# Nanobody substitutions against a Pandoraea DUF1653 protein

The target is a DUF1653 domain-containing protein from the bacterial genus Pandoraea. Its site is a short stretch of chain that leaves a helix and runs through two strands joined by an acidic loop.

Target sequence: MLSNVPVSSAESTPEIEAFRPGVYRHYKGNCYLALGIARADETDEPVVVYTRLYPREGLPMSTRLLRIWNEPVMTDDGPVARFTYIGHTTPAA

Starting nanobody (VHH): QLQLVESGGGLVQAGGSMRLSCAASRNIINFIVGWHRQAPGKQRELVAKIFGGSTDDADSVKGRFTISRDNTKNTVYLQMNSLKVEDTAVYYCAALETGSPKAYWGQGTQVTVSS

Modelled complex:
Amino acid sequence: MLSNVPVSSAESTPEIEAFRPGVYRHYKGNCYLALGIARADETDEPVVVYTRLYPREGLPMSTRLLRIWNEPVMTDDGPVARFTYIGHTTPAA
Amino acid sequence: QLQLVESGGGLVQAGGSMRLSCAASRNIINFIVGWHRQAPGKQRELVAKIFGGSTDDADSVKGRFTISRDNTKNTVYLQMNSLKVEDTAVYYCAALETGSPKAYWGQGTQVTVSS
């Protein structure tokens, strides 16, 4: 049971509660499936666990701090989200 | 939701200084904010950005322009020193809140550097 029992105060932050698993587009164009939030054992920081949805050699799964996942990026064309939630399917959905 | 108003532009002689202000309609603590510029016939380019305590500026203005923020006034500044004629452009303020896809833009302020 993924219960409502608090694991720690860090795991009940608004950012963790707002996170949605599913397909995201990175601002450079590639899509990723975000599986969920894990706790980095060494730091107690929340990380997004995700996998690429495009072919590339090497390990397909990665982690990134939730803070960085949500971070905006400034480009020549203006500010954009680093990852934009698309849903549970790729863009044609 | 968020309004951005630039001010402080105008005419300045080459070698001079000018400070631009970008006043926001509410606090911008969790926003990335940047100054962009567009010269006649050129594509818009990022000049400087600030997010949290971190700043960065374009190579073309490195060492001459400084971005800063005063969160108590909901205002971001661009201090421009050692101005050159090629800095002539309309300067725009842009912002996006952490976790949001919505970018906000000001209407721009003209900076004209005369030789």

Numbering is sequential along each chain and follows no antibody scheme. On the target, Asn70 is helical and Glu71 leads into the strand holding Pro72, Val73 and Met74. The loop comprises Thr75, Asp76, Asp77 and Gly78, while Pro79, Val80, Ala81 and, further on, Thr84 are again strand residues.

Nothing here is measured experimentally: all structures and binding effects are computed predictions. In each round, a script makes one or more substitutions in the incumbent, the best design so far, and the variant is compared with it.

## Round 1: Leu96Met

Leu96Met improves predicted binding and is carried forward. In the binder's CDR3, leucine rests against target Pro72, Pro79 and Val80, a nonpolar patch spanning both strands, and methionine keeps the same partners. The gain may come from fit, since a flexible, unbranched side chain can adapt to rigid proline rings more readily than a forked one.

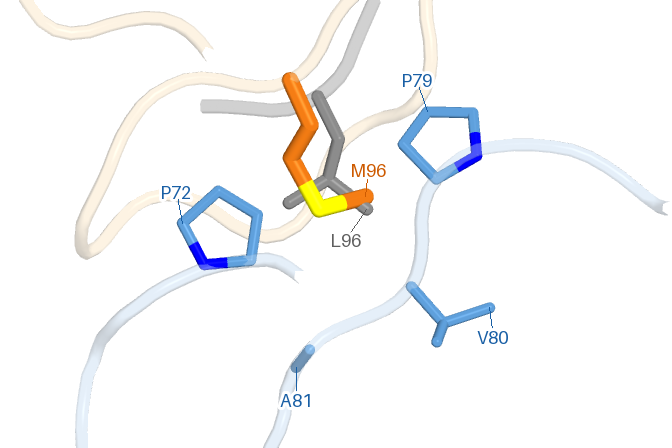
Leu96Met beside target Pro72, Pro79, Val80 and Ala81, with the old side chain gray, the new one orange and target residues blue. In every panel, a dashed line is a polar contact in that particular model; the text follows the consensus of the predictions, so the two can differ.

## Round 2: Met96Phe + Pro101Ile

Met96Phe + Pro101Ile sharply reduces predicted binding, so the incumbent stays. Beforehand, binder Met96 covers the target's proline patch and binder Pro101, also in CDR3, grazes target Ala81. The variant cannot be placed on the target with confidence. A rigid phenyl ring may be too bulky for the patch, but neither substitution is tested alone.

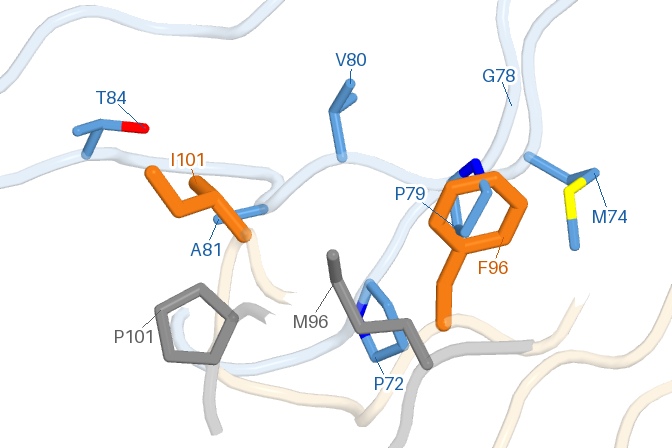
Met96Phe + Pro101Ile with target residues including Pro72, Pro79, Val80 and Ala81.

## Round 3: Phe31Tyr + Ile32Leu

With Phe31Tyr + Ile32Leu, predicted binding is essentially unchanged, and the pair is not kept. Neither aromatic residue at CDR1 position 31 engages the target consistently. Binder Ile32 lies against target Pro72 and Met74, and leucine reaches Val73 as well. An additional contact does not necessarily make a better design.

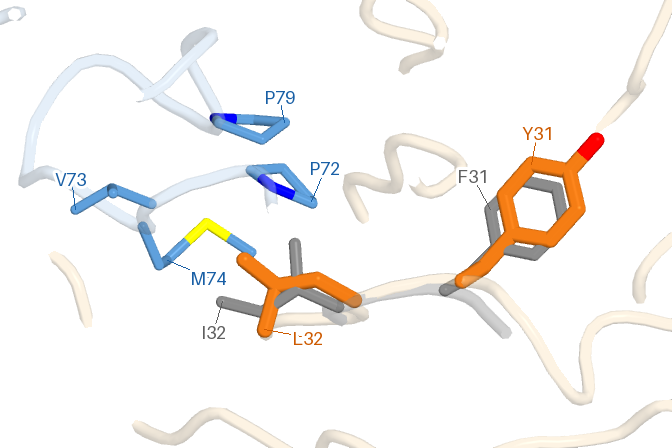
Phe31Tyr + Ile32Leu with target Pro72, Val73, Met74 and Pro79.

## Round 4: Gly34His

Gly34His greatly reduces predicted binding and is discarded. This CDR1 glycine only brushes target Met74, yet with histidine the model finds no reliable binding arrangement. Glycine's value is probably the space it leaves, because a side chain here could crowd the target methionine or the binder residues around it.

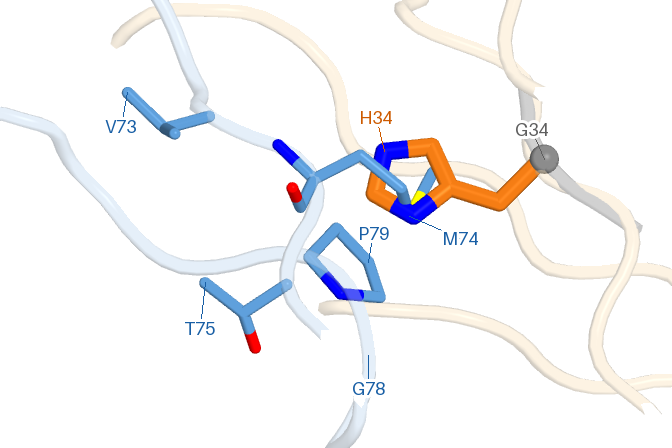
Gly34His with target Val73, Met74, Thr75, Gly78 and Pro79.

## Round 5: Thr98Val + Pro101Thr

Predicted binding improves with Thr98Val + Pro101Thr, and both join Met96 in the incumbent. These CDR3 positions keep their partners: residue 98 sits against target Asn70, and residue 101 skims target Ala81. Valine swaps threonine's hydroxyl for a methyl group, which may make burial easier, while losing proline frees the loop backbone. Either could account for the gain.

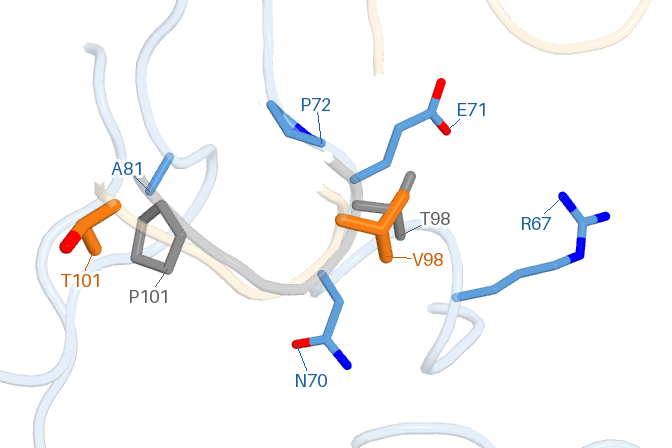
Thr98Val + Pro101Thr with target Arg67, Asn70, Glu71, Pro72 and Ala81.

## Round 6: Val98Phe

Val98Phe reduces predicted binding, and valine is retained. Binder Val98 meets target Asn70, whereas phenylalanine extends to Glu71 too. Both target residues are polar, so the large ring may shield them from water without offering hydrogen bonds in return.

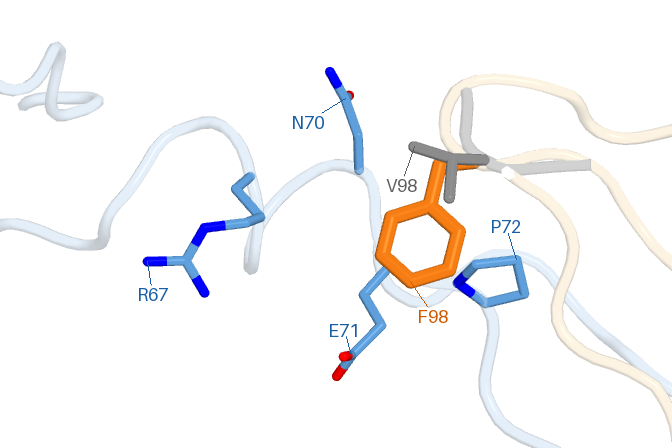
Val98Phe beside target Arg67, Asn70, Glu71 and Pro72.

## Round 7: Glu97Arg

Glu97Arg leaves predicted binding about the same and is not adopted. Glutamate and arginine alike make only glancing contact with target Pro72 from this CDR3 position. Tolerance of a full charge reversal suggests that the side chain contributes little to the interface, despite its place between two binder residues that do.

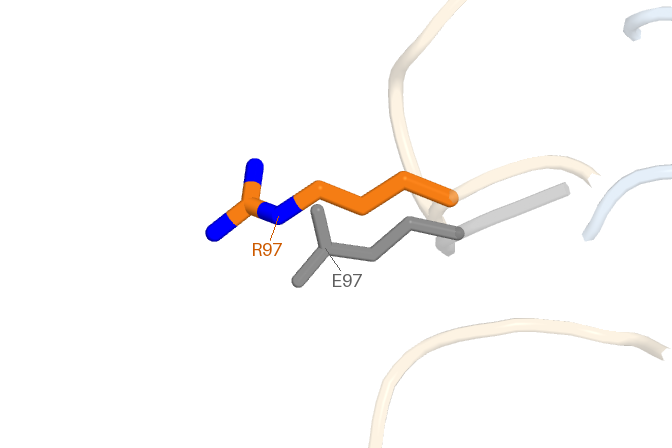
Glu97Arg in the binder, with no target residue near enough to be drawn.

## Round 8: Phe51Tyr

After Phe51Tyr, predicted binding is effectively unchanged, so the incumbent stands. Its CDR2 phenylalanine leans on target Glu71, and tyrosine does likewise. The added hydroxyl could in principle donate a hydrogen bond to the glutamate, but none appears in the model.

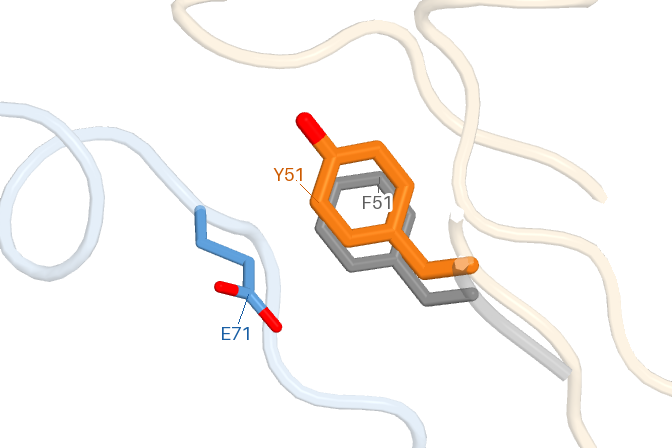
Phe51Tyr beside target Glu71.

## Round 9: Asp57Ile

Asp57Ile makes no appreciable difference to predicted binding, and the variant is set aside. Neither residue at this CDR2 position holds a lasting contact with the target, which probably explains why a charged side chain can become hydrophobic with so little effect.

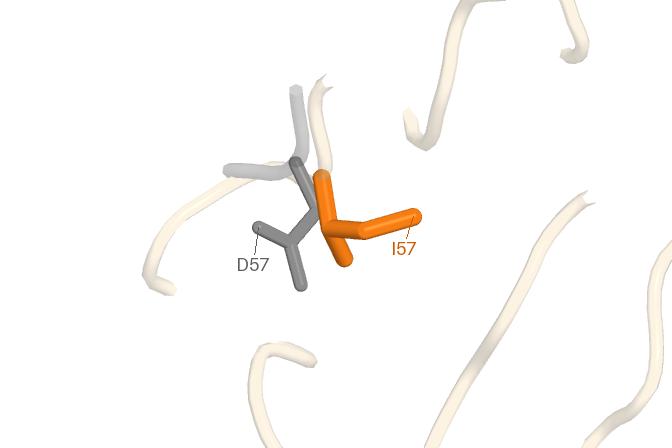
Asp57Ile in the binder, with no target residue within drawing range.

## Round 10: Gly34Met + Ala103Ile

Predicted binding is strongly reduced by Gly34Met + Ala103Ile, and both are dropped. In the incumbent, Gly34 lightly meets target Met74, and CDR3 Ala103 sits against target Pro79. The variant has no dependable modelled complex. Both substitutions add bulk where small residues face the target. Crowding at position 34 would agree with round 4, although isoleucine may contribute.

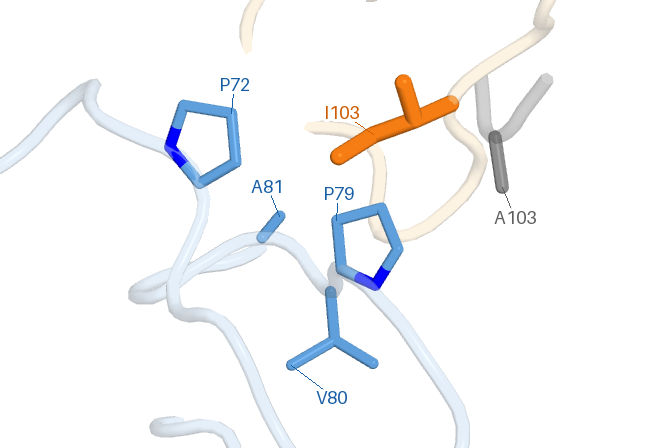
Ala103Ile with target Pro72, Pro79, Val80 and Ala81.

## Round 11: Ile32Val + Gly34Leu

Ile32Val + Gly34Leu brings a large reduction in predicted binding and is rejected. Binder Ile32 contacts target Pro72 and Met74, with binder Gly34 at the edge of that methionine, but the variant's placement is too uncertain to assign contacts. Trimming residue 32 apparently does not make room for leucine at 34, and may itself remove useful nonpolar contact.

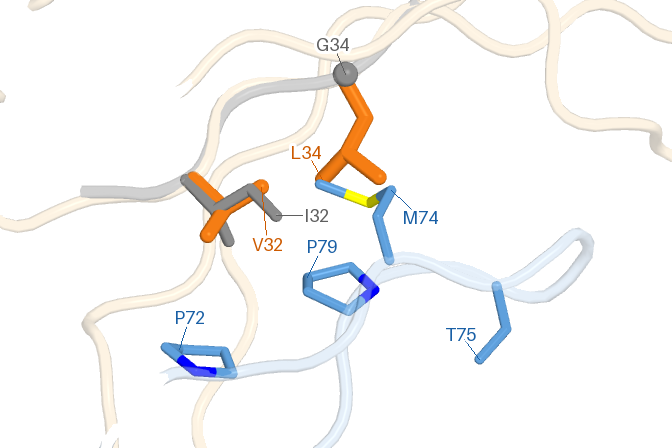
Ile32Val + Gly34Leu with target Pro72, Met74, Thr75 and Pro79.

## Round 12: Gly34Tyr + Ser100Tyr

With Gly34Tyr + Ser100Tyr, predicted binding is severely reduced, and the incumbent holds. Binder Gly34 and CDR3 Ser100 have marginal contacts with target Met74 and Ala81, respectively. Once both are tyrosines, no trustworthy interface emerges. The earlier results at position 34 make that ring the likelier cause, though the effect of Ser100Tyr is not separated.

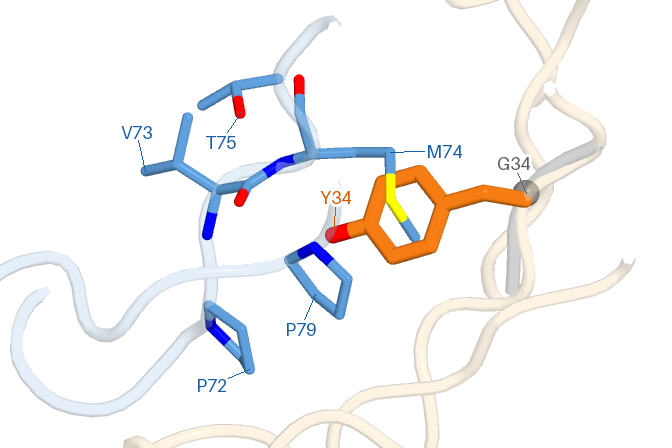
Gly34Tyr with target Pro72, Val73, Met74, Thr75 and Pro79.

## Round 13: Val33Ala + Phe51Leu + Ala94Gly + Thr101Pro

Val33Ala + Phe51Leu + Ala94Gly + Thr101Pro reduces predicted binding by a wide margin, and the set is discarded. In the incumbent, Phe51 lies against target Glu71 and CDR3 Ala94 against target Pro79, while CDR1 Val33 and CDR3 Thr101 just reach target Met74 and Ala81. The variant cannot be positioned reliably. Shrinking several side chains together may remove support at Pro79 or within the nanobody itself, but no single substitution can be blamed.

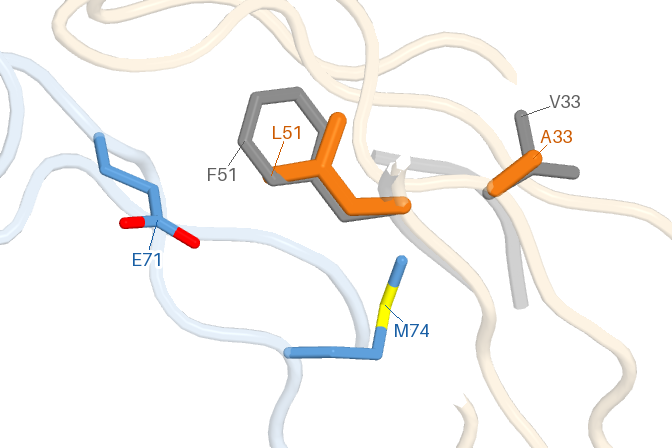
Val33Ala + Phe51Leu with target Glu71 and Met74.

## Round 14: Ile32Leu + Phe51Leu + Ser54Asp + Asp57Ile

Ile32Leu + Phe51Leu + Ser54Asp + Asp57Ile improves predicted binding, and all four enter the incumbent. Binder Leu32 retains target Pro72 and Met74 and adds Val73. Binder Leu51 takes over phenylalanine's contact with target Glu71, so an aromatic ring appears unnecessary there. CDR2 positions 54 and 57 have no persistent target partner before or after.

The contacts do not identify the source of the gain. Ile32Leu gives no benefit alongside Phe31Tyr in round 3, nor does Asp57Ile alone in round 9, which points tentatively to Phe51Leu, Ser54Asp or the combination.

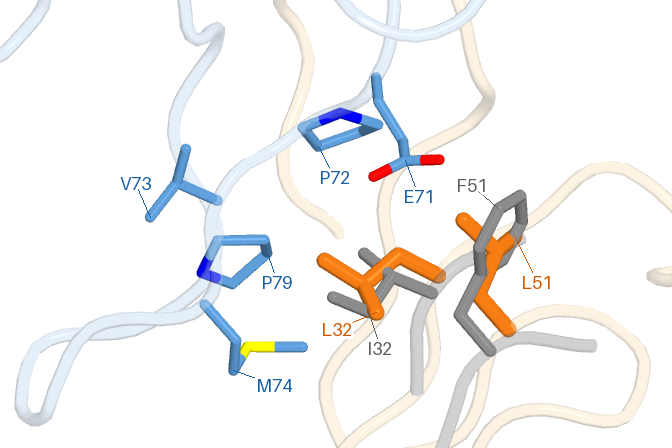
Ile32Leu + Phe51Leu with target Glu71, Pro72, Val73, Met74 and Pro79.

## Round 15: Gly34Ala + Leu51Asp + Met96Leu + Gly99Pro

Predicted binding is greatly reduced with Gly34Ala + Leu51Asp + Met96Leu + Gly99Pro, so none is kept. The incumbent's CDR3 Gly99 forms a backbone-to-backbone hydrogen bond with target Asn70, and the variant yields no credible complex.

Each substitution has a plausible cost. Proline restricts the backbone and lacks an amide hydrogen, aspartate puts a negative charge by target Glu71, and alanine adds bulk near target Met74. Met96Leu undoes the round 1 gain at the proline patch. This round therefore cannot show whether alanine alone would fit at binder position 34.

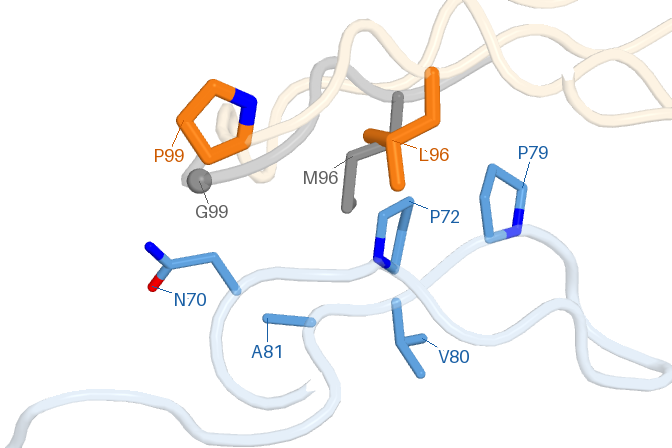
Met96Leu + Gly99Pro with target Asn70, Pro72, Pro79, Val80 and Ala81.

## Round 16: Leu32Lys + Val98Ile + Gly99Asp + Ser100Thr

Leu32Lys + Val98Ile + Gly99Asp + Ser100Thr steeply reduces predicted binding, leaving the incumbent in place. Before the change, binder Leu32 covers target Pro72 through Met74, and binder Val98 now meets target Pro72 as well as Asn70. Binder Gly99 bonds to the Asn70 backbone, and binder Ser100 grazes target Ala81. Afterwards, the binding geometry is unresolved. Lysine may bury a charge on a nonpolar surface, and aspartate may disfavor the backbone shape that glycine allows, though neither is isolated.

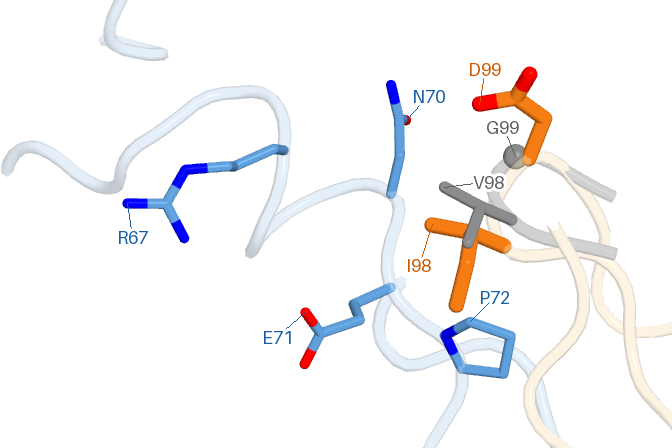
Val98Ile + Gly99Asp with target Arg67, Asn70, Glu71 and Pro72.

## Round 17: Thr101Phe

Thr101Phe results in reduced predicted binding, so threonine stays. Binder Thr101 makes faint contact with target Ala81 and Thr84 in this incumbent, and phenylalanine keeps only the touch on Ala81. The ring may be left exposed with little to rest on, but such light contacts do not fully explain the loss.

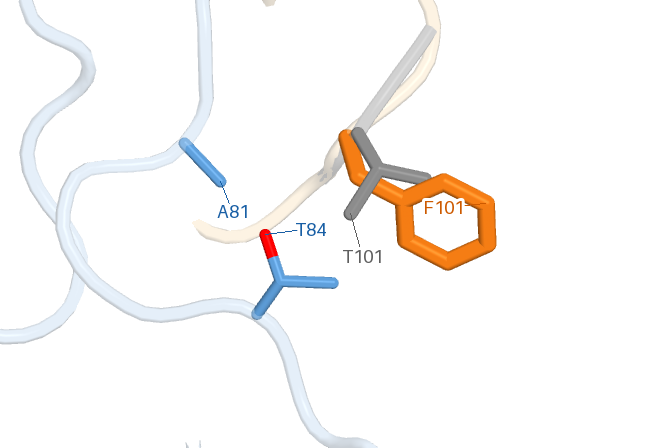
Thr101Phe near target Ala81 and Thr84.

## Round 18: Ile29Leu + Gly53Asp + Ser100Gly + Lys102Gln

Predicted binding is roughly unchanged by Ile29Leu + Gly53Asp + Ser100Gly + Lys102Gln, and the set is not carried forward. Binder positions 29, 53 and 102, one in each CDR, form no stable target contacts in either design. Position 100 skims target Ala81 as serine or as glycine. Their peripheral locations probably explain why so many simultaneous substitutions are tolerated.

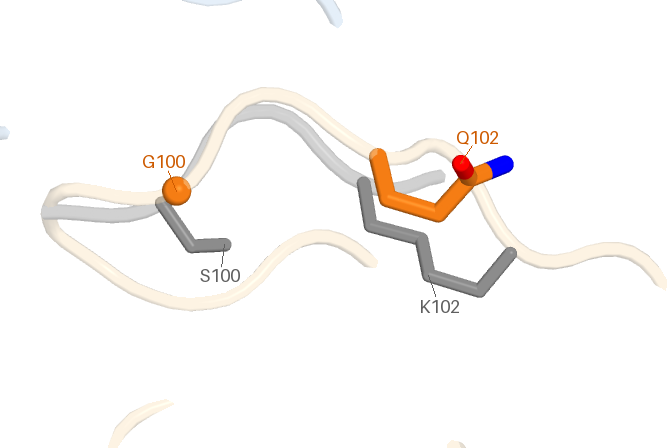
Ser100Gly + Lys102Gln in the binder, with no target residue close enough to appear.

## Round 19: Val33Leu + Val98Asp

Val33Leu + Val98Asp reduces predicted binding and is not adopted. Binder residue 33 remains at the fringe of target Met74. Where binder Val98 fits against target Asn70 and Pro72, aspartate only brushes those residues and Glu71. Framework His36 gains a hydrogen bond to the backbone of target Gly78, without rescuing the variant. Looser contact and repulsion from Glu71 are plausible causes, although Val33Leu may share responsibility.

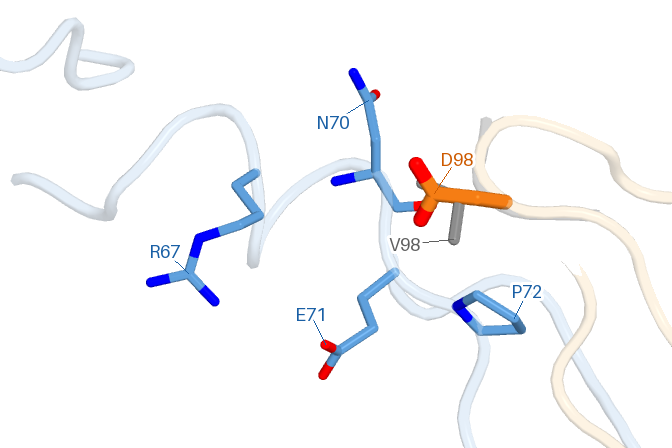
Val98Asp beside target Arg67, Asn70, Glu71 and Pro72.

## The resulting design

The best design overall is the round 14 incumbent, carrying Ile32Leu + Phe51Leu + Ser54Asp + Asp57Ile + Leu96Met + Thr98Val + Pro101Thr. Its predicted binding is greatly improved over the start, and its interface is modelled with confidence.

Final nanobody: QLQLVESGGGLVQAGGSMRLSCAASRNIINFLVGWHRQAPGKQRELVAKILGGDTDIADSVKGRFTISRDNTKNTVYLQMNSLKVEDTAVYYCAAMEVGSTKAYWGQGTQVTVSS

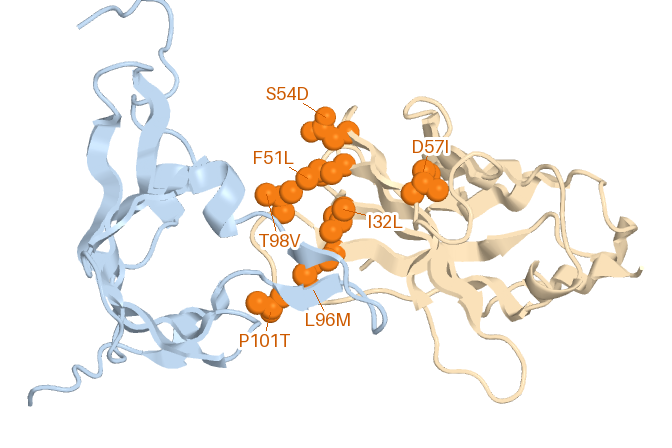
The whole final complex, with the target pale blue, the binder pale orange and side chains that differ from the start as orange spheres.

## What this target wants from a binder

The predictions favor aliphatic side chains over the target's nonpolar strands. Binder Met96 spans target Pro72, Pro79 and Val80, and is the only improvement traced to a single substitution. Binder Leu32 covers target Pro72 through Met74, although isoleucine also serves. The binder's small Ala94 and Ala103 both meet target Pro79.

Toward the helix, the favored design has a compact valine at binder position 98 and glycine at 99, whose backbone bonds to target Asn70. Binder position 51 accommodates leucine, phenylalanine or tyrosine against target Glu71.

Several untested binder residues complete the modelled interface. Framework His36 and Leu46, together with CDR2 Lys49, gather around target Met74. His36 also hydrogen-bonds to the backbone of target Thr75, the Leu46 backbone bonds to target Asp76, and framework Trp105 lies against target Asp77 and Gly78.

The predictions argue most consistently for keeping binder Gly34: every variant replacing it fares far worse, although only histidine is tested alone. They also disfavor phenylalanine at binder positions 98 and 101. Combined substitutions give weaker warnings against an aromatic ring at 96, lysine at 32, aspartate at 51 or 98, and replacing Gly99. The changes tried at binder positions 29, 31, 53, 57, 97 and 102 appear well tolerated, making these the likeliest places to vary the nanobody while preserving predicted binding.